# Substitutions in a minibinder against a Clostridium DUF533 protein

The target was a DUF533 domain-containing protein from Clostridium.

Target sequence: MQINEILKTETAKRNFLMGLVFLAKVDGVVDETERTFFLNAASSLQLSSESVNEINSCWNKEVMPEINFDNKEEKLFFILQAVQLCSVDGGYTEKERLFIHELAKKLGLKSDSVEKIEAWVERGIQWQAEGNQLLKMEA

Starting binder sequence: DETEELIEEVRRELEEMGLDPATIQVFLAMMVIVYKRAERRGISDRIFEFKRRYLVRMLAAVLQPQ

Co-folded model of the target and the binder:
Amino acid sequence: MQINEILKTETAKRNFLMGLVFLAKVDGVVDETERTFFLNAASSLQLSSESVNEINSCWNKEVMPEINFDNKEEKLFFILQAVQLCSVDGGYTEKERLFIHELAKKLGLKSDSVEKIEAWVERGIQWQAEGNQLLKMEA
Amino acid sequence: DETEELIEEVRRELEEMGLDPATIQVFLAMMVIVYKRAERRGISDRIFEFKRRYLVRMLAAVLQPQ
Repeated sequence: MQINEILKTETAKRNFLMGLVFLAKVDGVVDETERTFFLNAASSLQLSSESVNEINSCWNKEVMPEINFDNKEEKLFFILQAVQLCSVDGGYTEKERLFIHELAKKLGLKSDSVEKIEAWVERGIQWQAEGNQLLKMEA
Repeated sequence: DETEELIEEVRRELEEMGLDPATIQVFLAMMVIVYKRAERRGISDRIFEFKRRYLVRMLAAVLQPQ
């Protein structure tokens, strides 16, 4: 029960998914495939119909509702996933960074903590790119 | 169509790592966001490599025994 060991309450699970919906919307229009997979995730987490309805309503909302988590580990886990999702294609934009930093601030996280997460993710990207370049160097 | 093939590859990898169904479905939802974001930005081959590497790192962070 890996995800259930980190996100222990229905409220934390719902807020995690709602936060990801708005993260997905930062870059543009969301399609049916994204909605379907979020429904599957909510179902697998055994969320109530009320929680599922709240998550589904977020696809059409312009303003993100307030979300919170029960402890610092959950907050950091959410921010870590958010930064990774925005960075994985190499295009972590200023718009996304501002969105994530504002979320972290509302969660009571220090900006230094978010910056450490961002640096760790960037090092991972650079580490992978350097590894690929080693296969192409002249020997 | 291409997104569905990539998602099925990710699903198989997550299953081989012994993740439970709820964890798998949450990570698949996140991966769909990543693939669709990349599609809108016109990024393909580089994204596949990064998606696999980041997926493994996310799982390692979640799965580490304490």

Binding was judged from models of the complex, so structures and outcomes alike were computed rather than measured.

## 1. Y to F at position 54

Predicted binding with Y to F at position 54 held. In the binder's third helix, Y54 had rested against target I125, whereas F54 lay against target G124 and Q128. Removing the hydroxyl left an aromatic ring that could still cover this helical surface, apparently trading one contact for others of similar worth. The starting design remained the parent sequence.

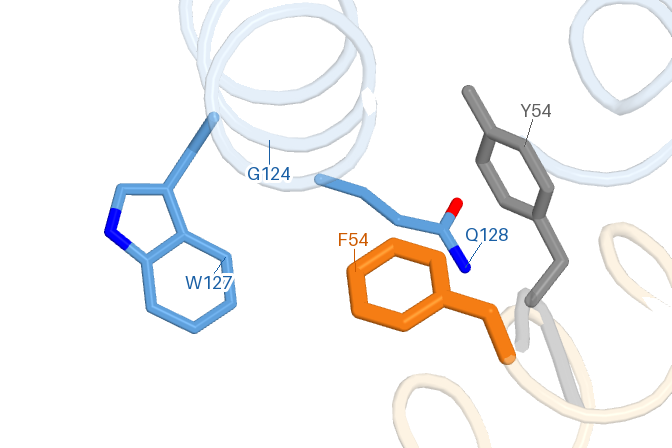
Y to F at binder position 54, with the old binder overlaid on the new pose, showing the old side chain in gray, the new one in orange and target G124, W127 and Q128 in blue. These views use one predicted model apiece and draw its polar contacts as dashes; a bond that most other predictions lack is treated as absent in the text.

## 2. T to S at position 23

Binding was evaluated for T to S at position 23, which was predicted neither to help nor to hurt. T23, early in the binder's second helix, had touched target I3 and hydrogen-bonded to its backbone. S23 did both and added a hydrogen bond to target Q2. Serine keeps threonine's hydroxyl, so the missing methyl group seemed dispensable. The substitution was not kept.

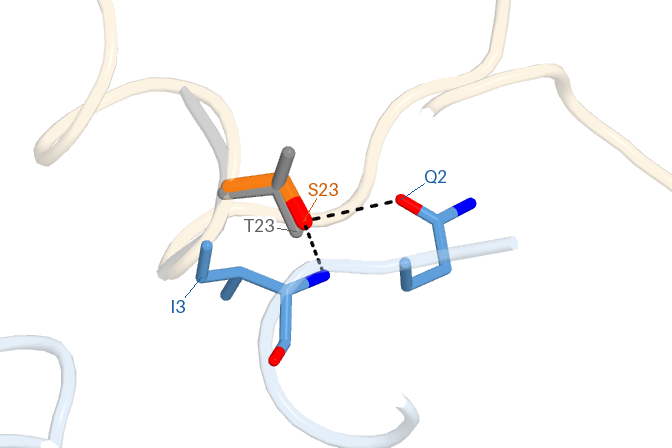
T to S at binder position 23, with target Q2 and I3.

## 3. T to L at position 23

T to L at position 23 in the binder was expected to lower affinity for the target. Leucine still touched target I3 but had no hydroxyl to bond with its backbone, and the backbone hydrogen bond from binder D20 to target Q2 also disappeared. Together with the serine mutant, this suggested that a small hydrogen-bonding side chain suited the site better than a larger hydrophobic one. T23 stayed.

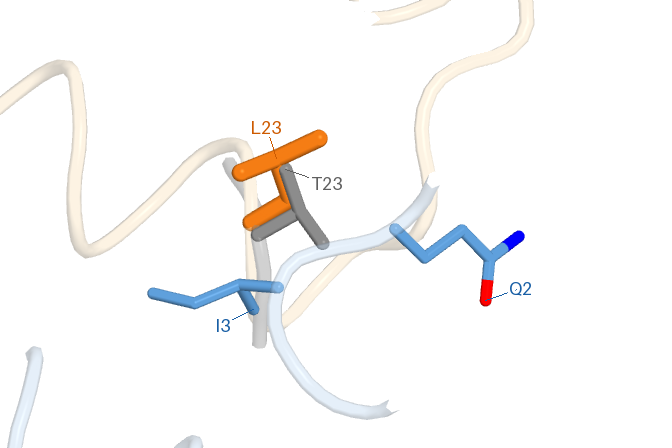
T to L at binder position 23, beside target Q2 and I3.

## 4. Y to W at position 54

Predicted binding strength for the mutant with Y to W at position 54 seemed level with the parent sequence. The larger ring kept tyrosine's contact with target I125 and also reached G124 and Q128. There was evidently room for it, but covering more surface brought no clear gain, and the parent sequence was unchanged.

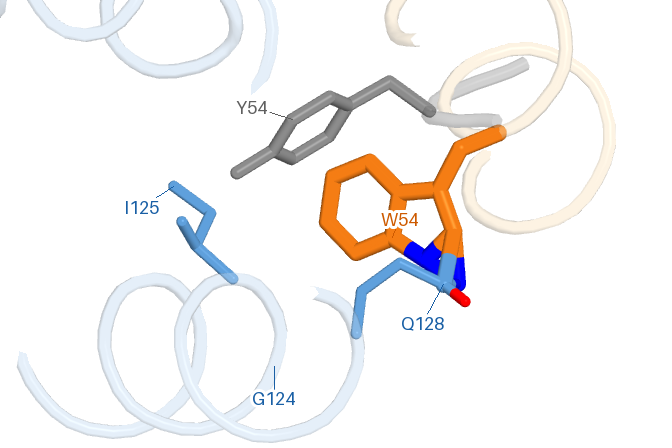
Y to W at binder position 54, with the old binder overlaid on the new pose, near target G124, I125 and Q128.

## 5. V to H at position 26

Modelled binding with V to H at position 26 worsened. V26, in the second helix, had nestled against target I3 and L45. Histidine touched target I3 and F16 and hydrogen-bonded to Q81, but left L45. Other contacts shifted too, including the loss of those between binder M30 and target F16 and between binder V34 and target L85. A bulkier, polar ring probably disturbed this hydrophobic patch more than its hydrogen bond could repay. Valine was retained.

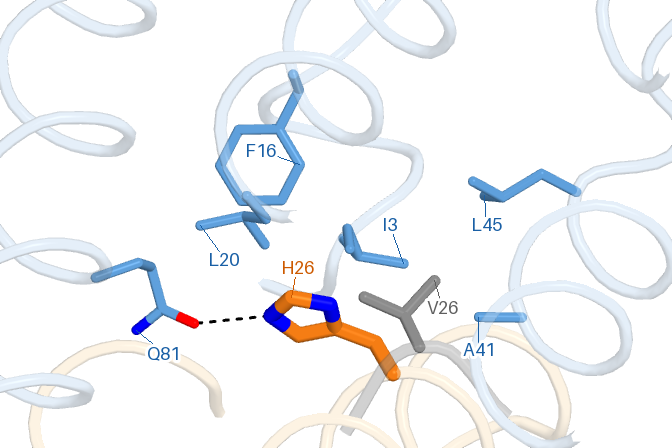
V to H at binder position 26, among target I3, F16, L20, A41, L45 and Q81.

## 6. R to F at position 40

Binding was evaluated for R to F at position 40, which made no appreciable difference in the predictions. R40, late in the second helix, had formed salt bridges with target D27 and E34 and a hydrogen bond to the backbone of target V29. Phenylalanine gave these up and simply leaned on V29. The new nonpolar contact may have compensated, or the salt bridges may have been worth little, as is common near solvent. The mutant was set aside.

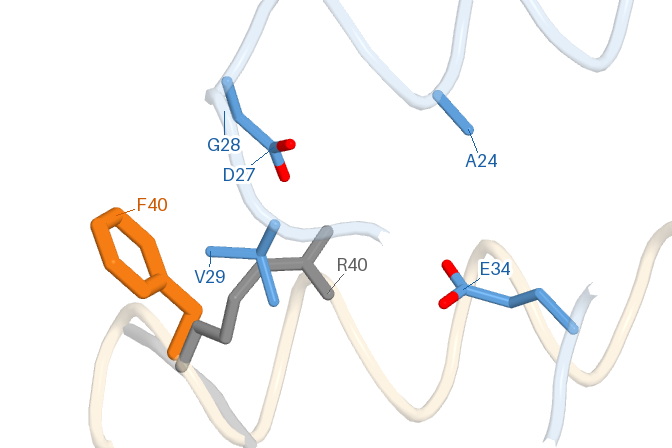
R to F at binder position 40, with target A24, D27, G28, V29 and E34.

## 7. R to M at position 53

R to M at position 53 in the binder was expected to leave affinity intact. R53, in the third helix, had made no lasting contact with the target, while methionine reached target I125 and Q128. Its flexible, nonpolar chain could lie along that surface, but the contact was perhaps too peripheral to matter. R53 remained in the parent sequence.

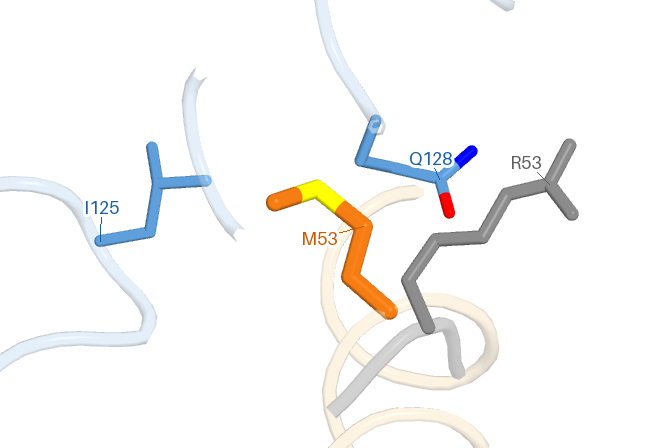
R to M at binder position 53, near target I125 and Q128.

## 8. D to A at position 20

The mutant with D to A at position 20 seemed to match the parent sequence in predicted binding strength. This residue, in the loop before the binder's second helix, hydrogen-bonded to target Q2 through its own backbone. Alanine preserved that bond, which likely explained why the acidic side chain could be spared. The substitution was not carried forward.

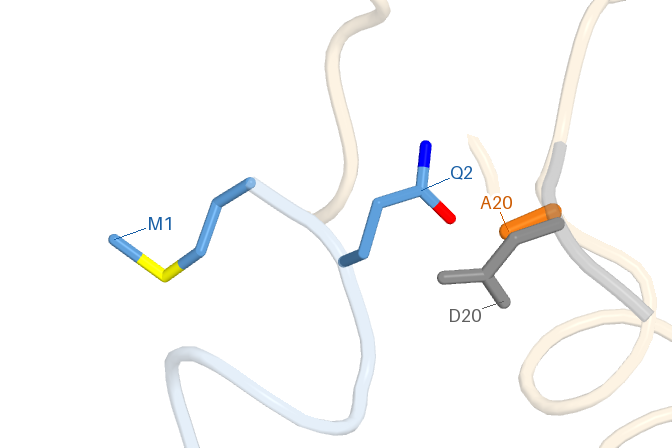
D to A at binder position 20, beside target M1 and Q2.

## 9. I to L at position 33

Computed binding with I to L at position 33 held steady. From the middle of the second helix, I33 had fitted against target L20, A24 and F38. Leucine kept these contacts and also touched target E34. The two side chains share their size and hydrophobic character, and the pocket appeared to accept either branching pattern. Isoleucine stayed.

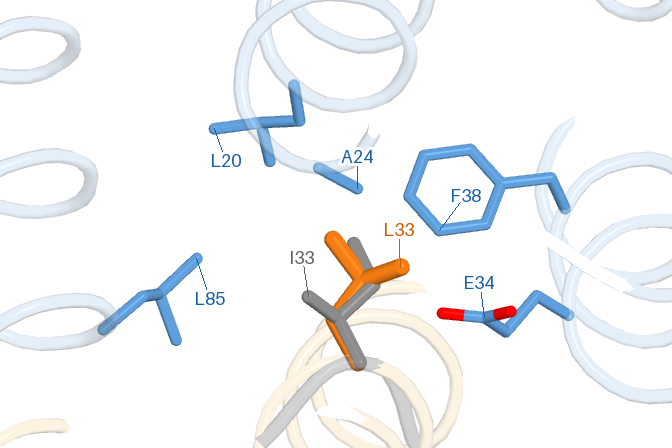
I to L at binder position 33, among target L20, A24, E34, F38 and L85.

## 10. M to R at position 58

Binding was evaluated for M to R at position 58, which was predicted to help. M58, in the third helix, had only grazed target Q84. Arginine lay along target Q84 and V121 and hydrogen-bonded both to Q84 and to the backbone of V121. Its long chain and polar tip probably let it link two target helices in a way methionine could not. Nearby, binder Y54 lost its contact with target I125. This mutant became the parent sequence.

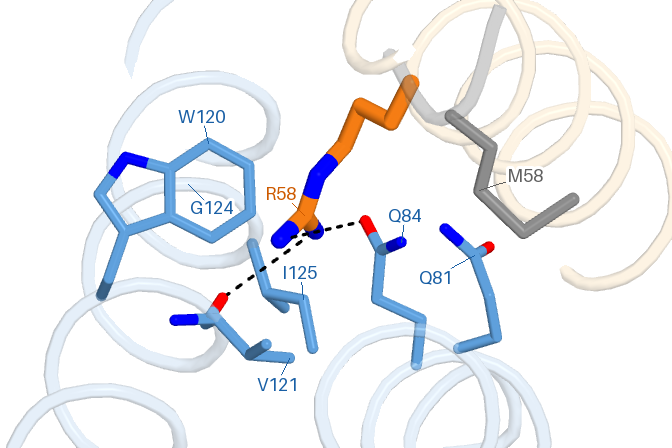
M to R at binder position 58, with target Q81, Q84, W120, V121, G124 and I125.

## 11. I to A at position 33

I to A at position 33 in the binder was expected to reduce affinity. Where isoleucine had sat firmly against target L20, A24 and F38, alanine merely brushed A24, E34, F38 and L85. Binder V26 and M30 also lost contact with target F16. Since leucine had been tolerated, the likely problem was too little hydrophobic volume to fill the pocket. The substitution was dropped.

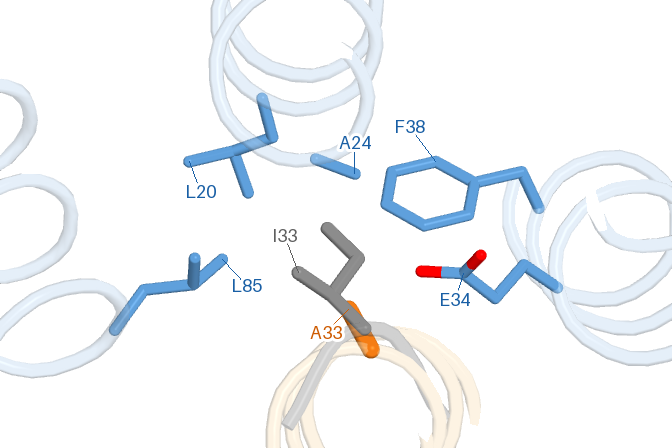
I to A at binder position 33, with target L20, A24, E34, F38 and L85.

## 12. K to F at position 51

Predicted binding strength for the mutant with K to F at position 51 seemed lower than for the parent sequence. K51, in the third helix, had only skimmed target V88, and phenylalanine made fuller contact with it. Elsewhere, however, binder M30 lost target F16, and binder R37 lost its hydrogen bond to the backbone of target G91 while gaining a salt bridge to target D27. The local contact did not explain the decline, though the rigid ring may have shifted the wider fit. K51 was kept.

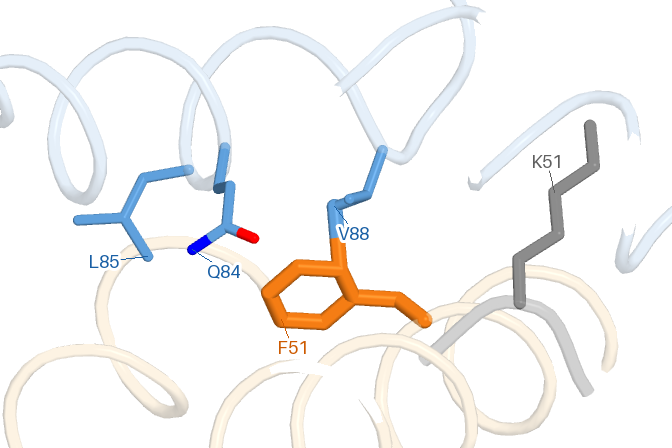
K to F at binder position 51, near target Q84, L85 and V88.

## 13. Y to W at position 54, alongside R58

Modelled binding with Y to W at position 54 held in the parent sequence containing R58. Here Y54 had touched target G124 and Q128 and hydrogen-bonded to the backbone of G124. Tryptophan kept both contacts, added target W127 and hydrogen-bonded to Q128 instead. As before, the larger ring fitted without an evident advantage, and it was not adopted.

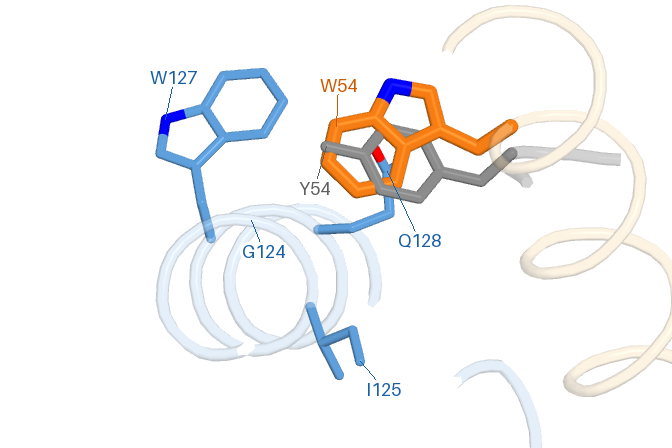
Y to W at binder position 54, with target G124, I125, W127 and Q128.

## 14. F to V at position 48

Binding was evaluated for F to V at position 48, which hurt it in the predictions. F48, early in the third helix, had rested against target D89, while the shorter valine made no persistent target contact. Binder R58 also lost its hydrogen bond to target Q84. The ring may have helped position this helix, and valine is also less favorable in helices generally. The parent sequence kept F48.

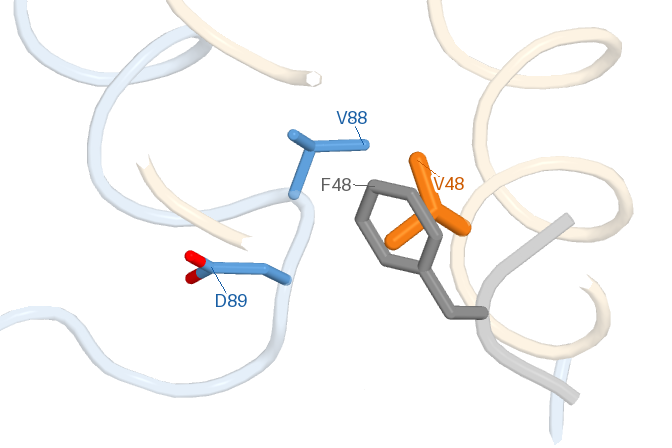
F to V at binder position 48, beside target V88 and D89.

## 15. L to F at position 28

L to F at position 28 in the binder was expected to weaken affinity. Both side chains met target F37 from the second helix. With phenylalanine, though, binder A29 lost its contact with F37 and binder V32 lost target T33, while binder K51 gained a hydrogen bond to the backbone of target D89. Pairing two aromatic rings can be favorable, but here the added bulk may have nudged the helix out of its close fit. Leucine stayed.

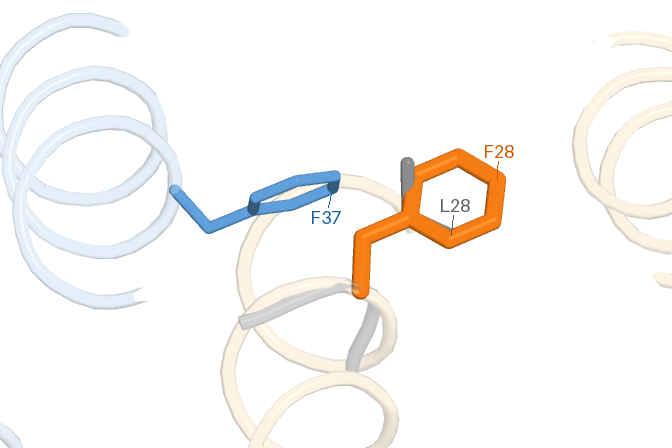
L to F at binder position 28, against target F37.

## 16. Y to F at position 54, alongside R58

Predicted binding strength for the mutant with Y to F at position 54 seemed higher than for the parent sequence. Phenylalanine gave up tyrosine's hydrogen bond to the backbone of target G124 and settled against target W127 and Q128, while binder R58 gained contact with G124.

The same substitution had been neutral beside M58, so its benefit appeared to depend on R58, one helical turn away. Removing the hydroxyl may have freed space for arginine at G124, a residue that both tyrosine and tryptophan had continued to touch. This mutant became the parent sequence.

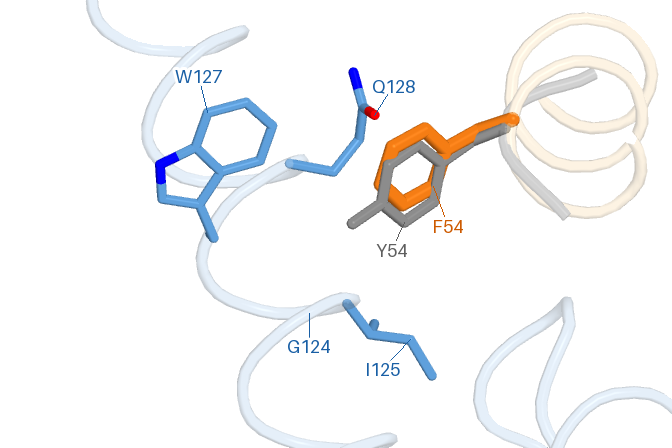
Y to F at binder position 54, among target G124, I125, W127 and Q128.

## 17. L to F at position 59

Computed binding with L to F at position 59 worsened. L59, in the third helix, had fitted against target Q81, Q84 and L85. Phenylalanine preserved the hydrogen bond from its backbone to Q81 but no longer nestled against that residue. Among other shifts, binder I33 lost target L20 and gained L85. The flat ring probably suited this space less well than leucine and disturbed the neighboring hydrophobic contacts. It was not retained.

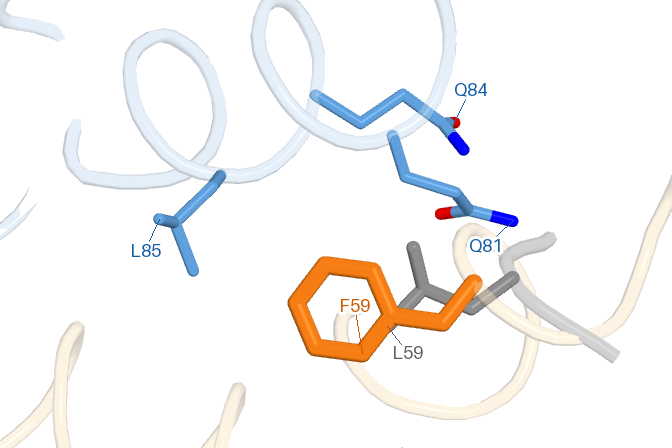
L to F at binder position 59, with target Q81, Q84 and L85.

## 18. Q to R at position 66

Binding was evaluated for Q to R at position 66, which left the prediction essentially unchanged. Neither residue made a stable target contact from the binder's C-terminal end, so the added positive charge apparently found no partner. Q66 remained.

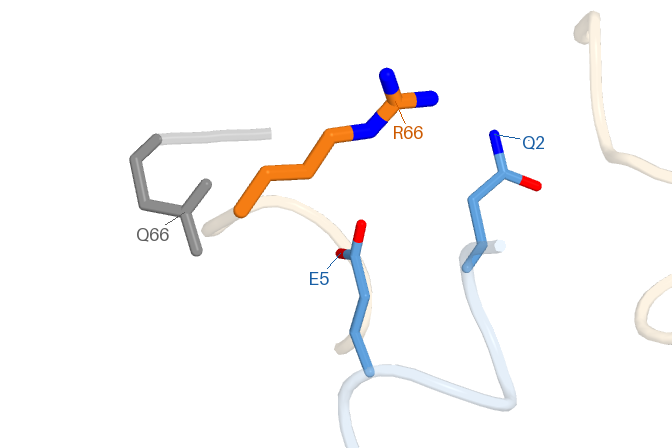
Q to R at binder position 66, with the old binder overlaid on the new pose, shown with target Q2 and E5.

## The final design and what the target favored

The best design was mutant 16, which combined M to R at position 58 with Y to F at position 54. It was predicted to bind better than the starting design, and its interface was modelled with confidence.

Final binder sequence: DETEELIEEVRRELEEMGLDPATIQVFLAMMVIVYKRAERRGISDRIFEFKRRFLVRRLAAVLQPQ

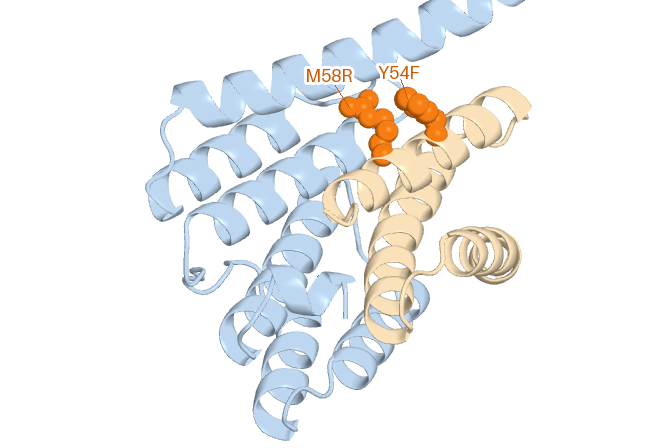
The final complex, with the target in pale blue, the binder in pale orange and the side chains that differ from the start as orange spheres.

The predictions favored a closely fitted hydrophobic face on the binder's second helix. V26, L28, A29, M30, I33 and V34 covered target F16, L20, A24, F37, F38, L45 and L85. Position 33 needed the bulk of isoleucine or leucine, while valine was preferred to histidine at 26. At the start of that helix, position 23 favored threonine or serine, whose hydroxyl could bond to the backbone of target I3.

At the helix's other end, binder K36, R37, R40 and R41 paired with the target's acidic D27, D31, D89 and E96. Of these binder residues only R40 was substituted, and its charge was dispensable in the models, so the value of the others remained untested.

On the third helix, the predictions favored arginine at 58, bonding to target Q84 and the backbone of V121, together with phenylalanine at 54 against target W127 and Q128. They also favored keeping F48, K51 and L59. The changes to avoid, by these predictions, were removing the hydroxyl at 23, shrinking the side chain at 33 or 48, and introducing rings at 26, 28, 51 or 59, where any new contacts came with losses elsewhere in the interface.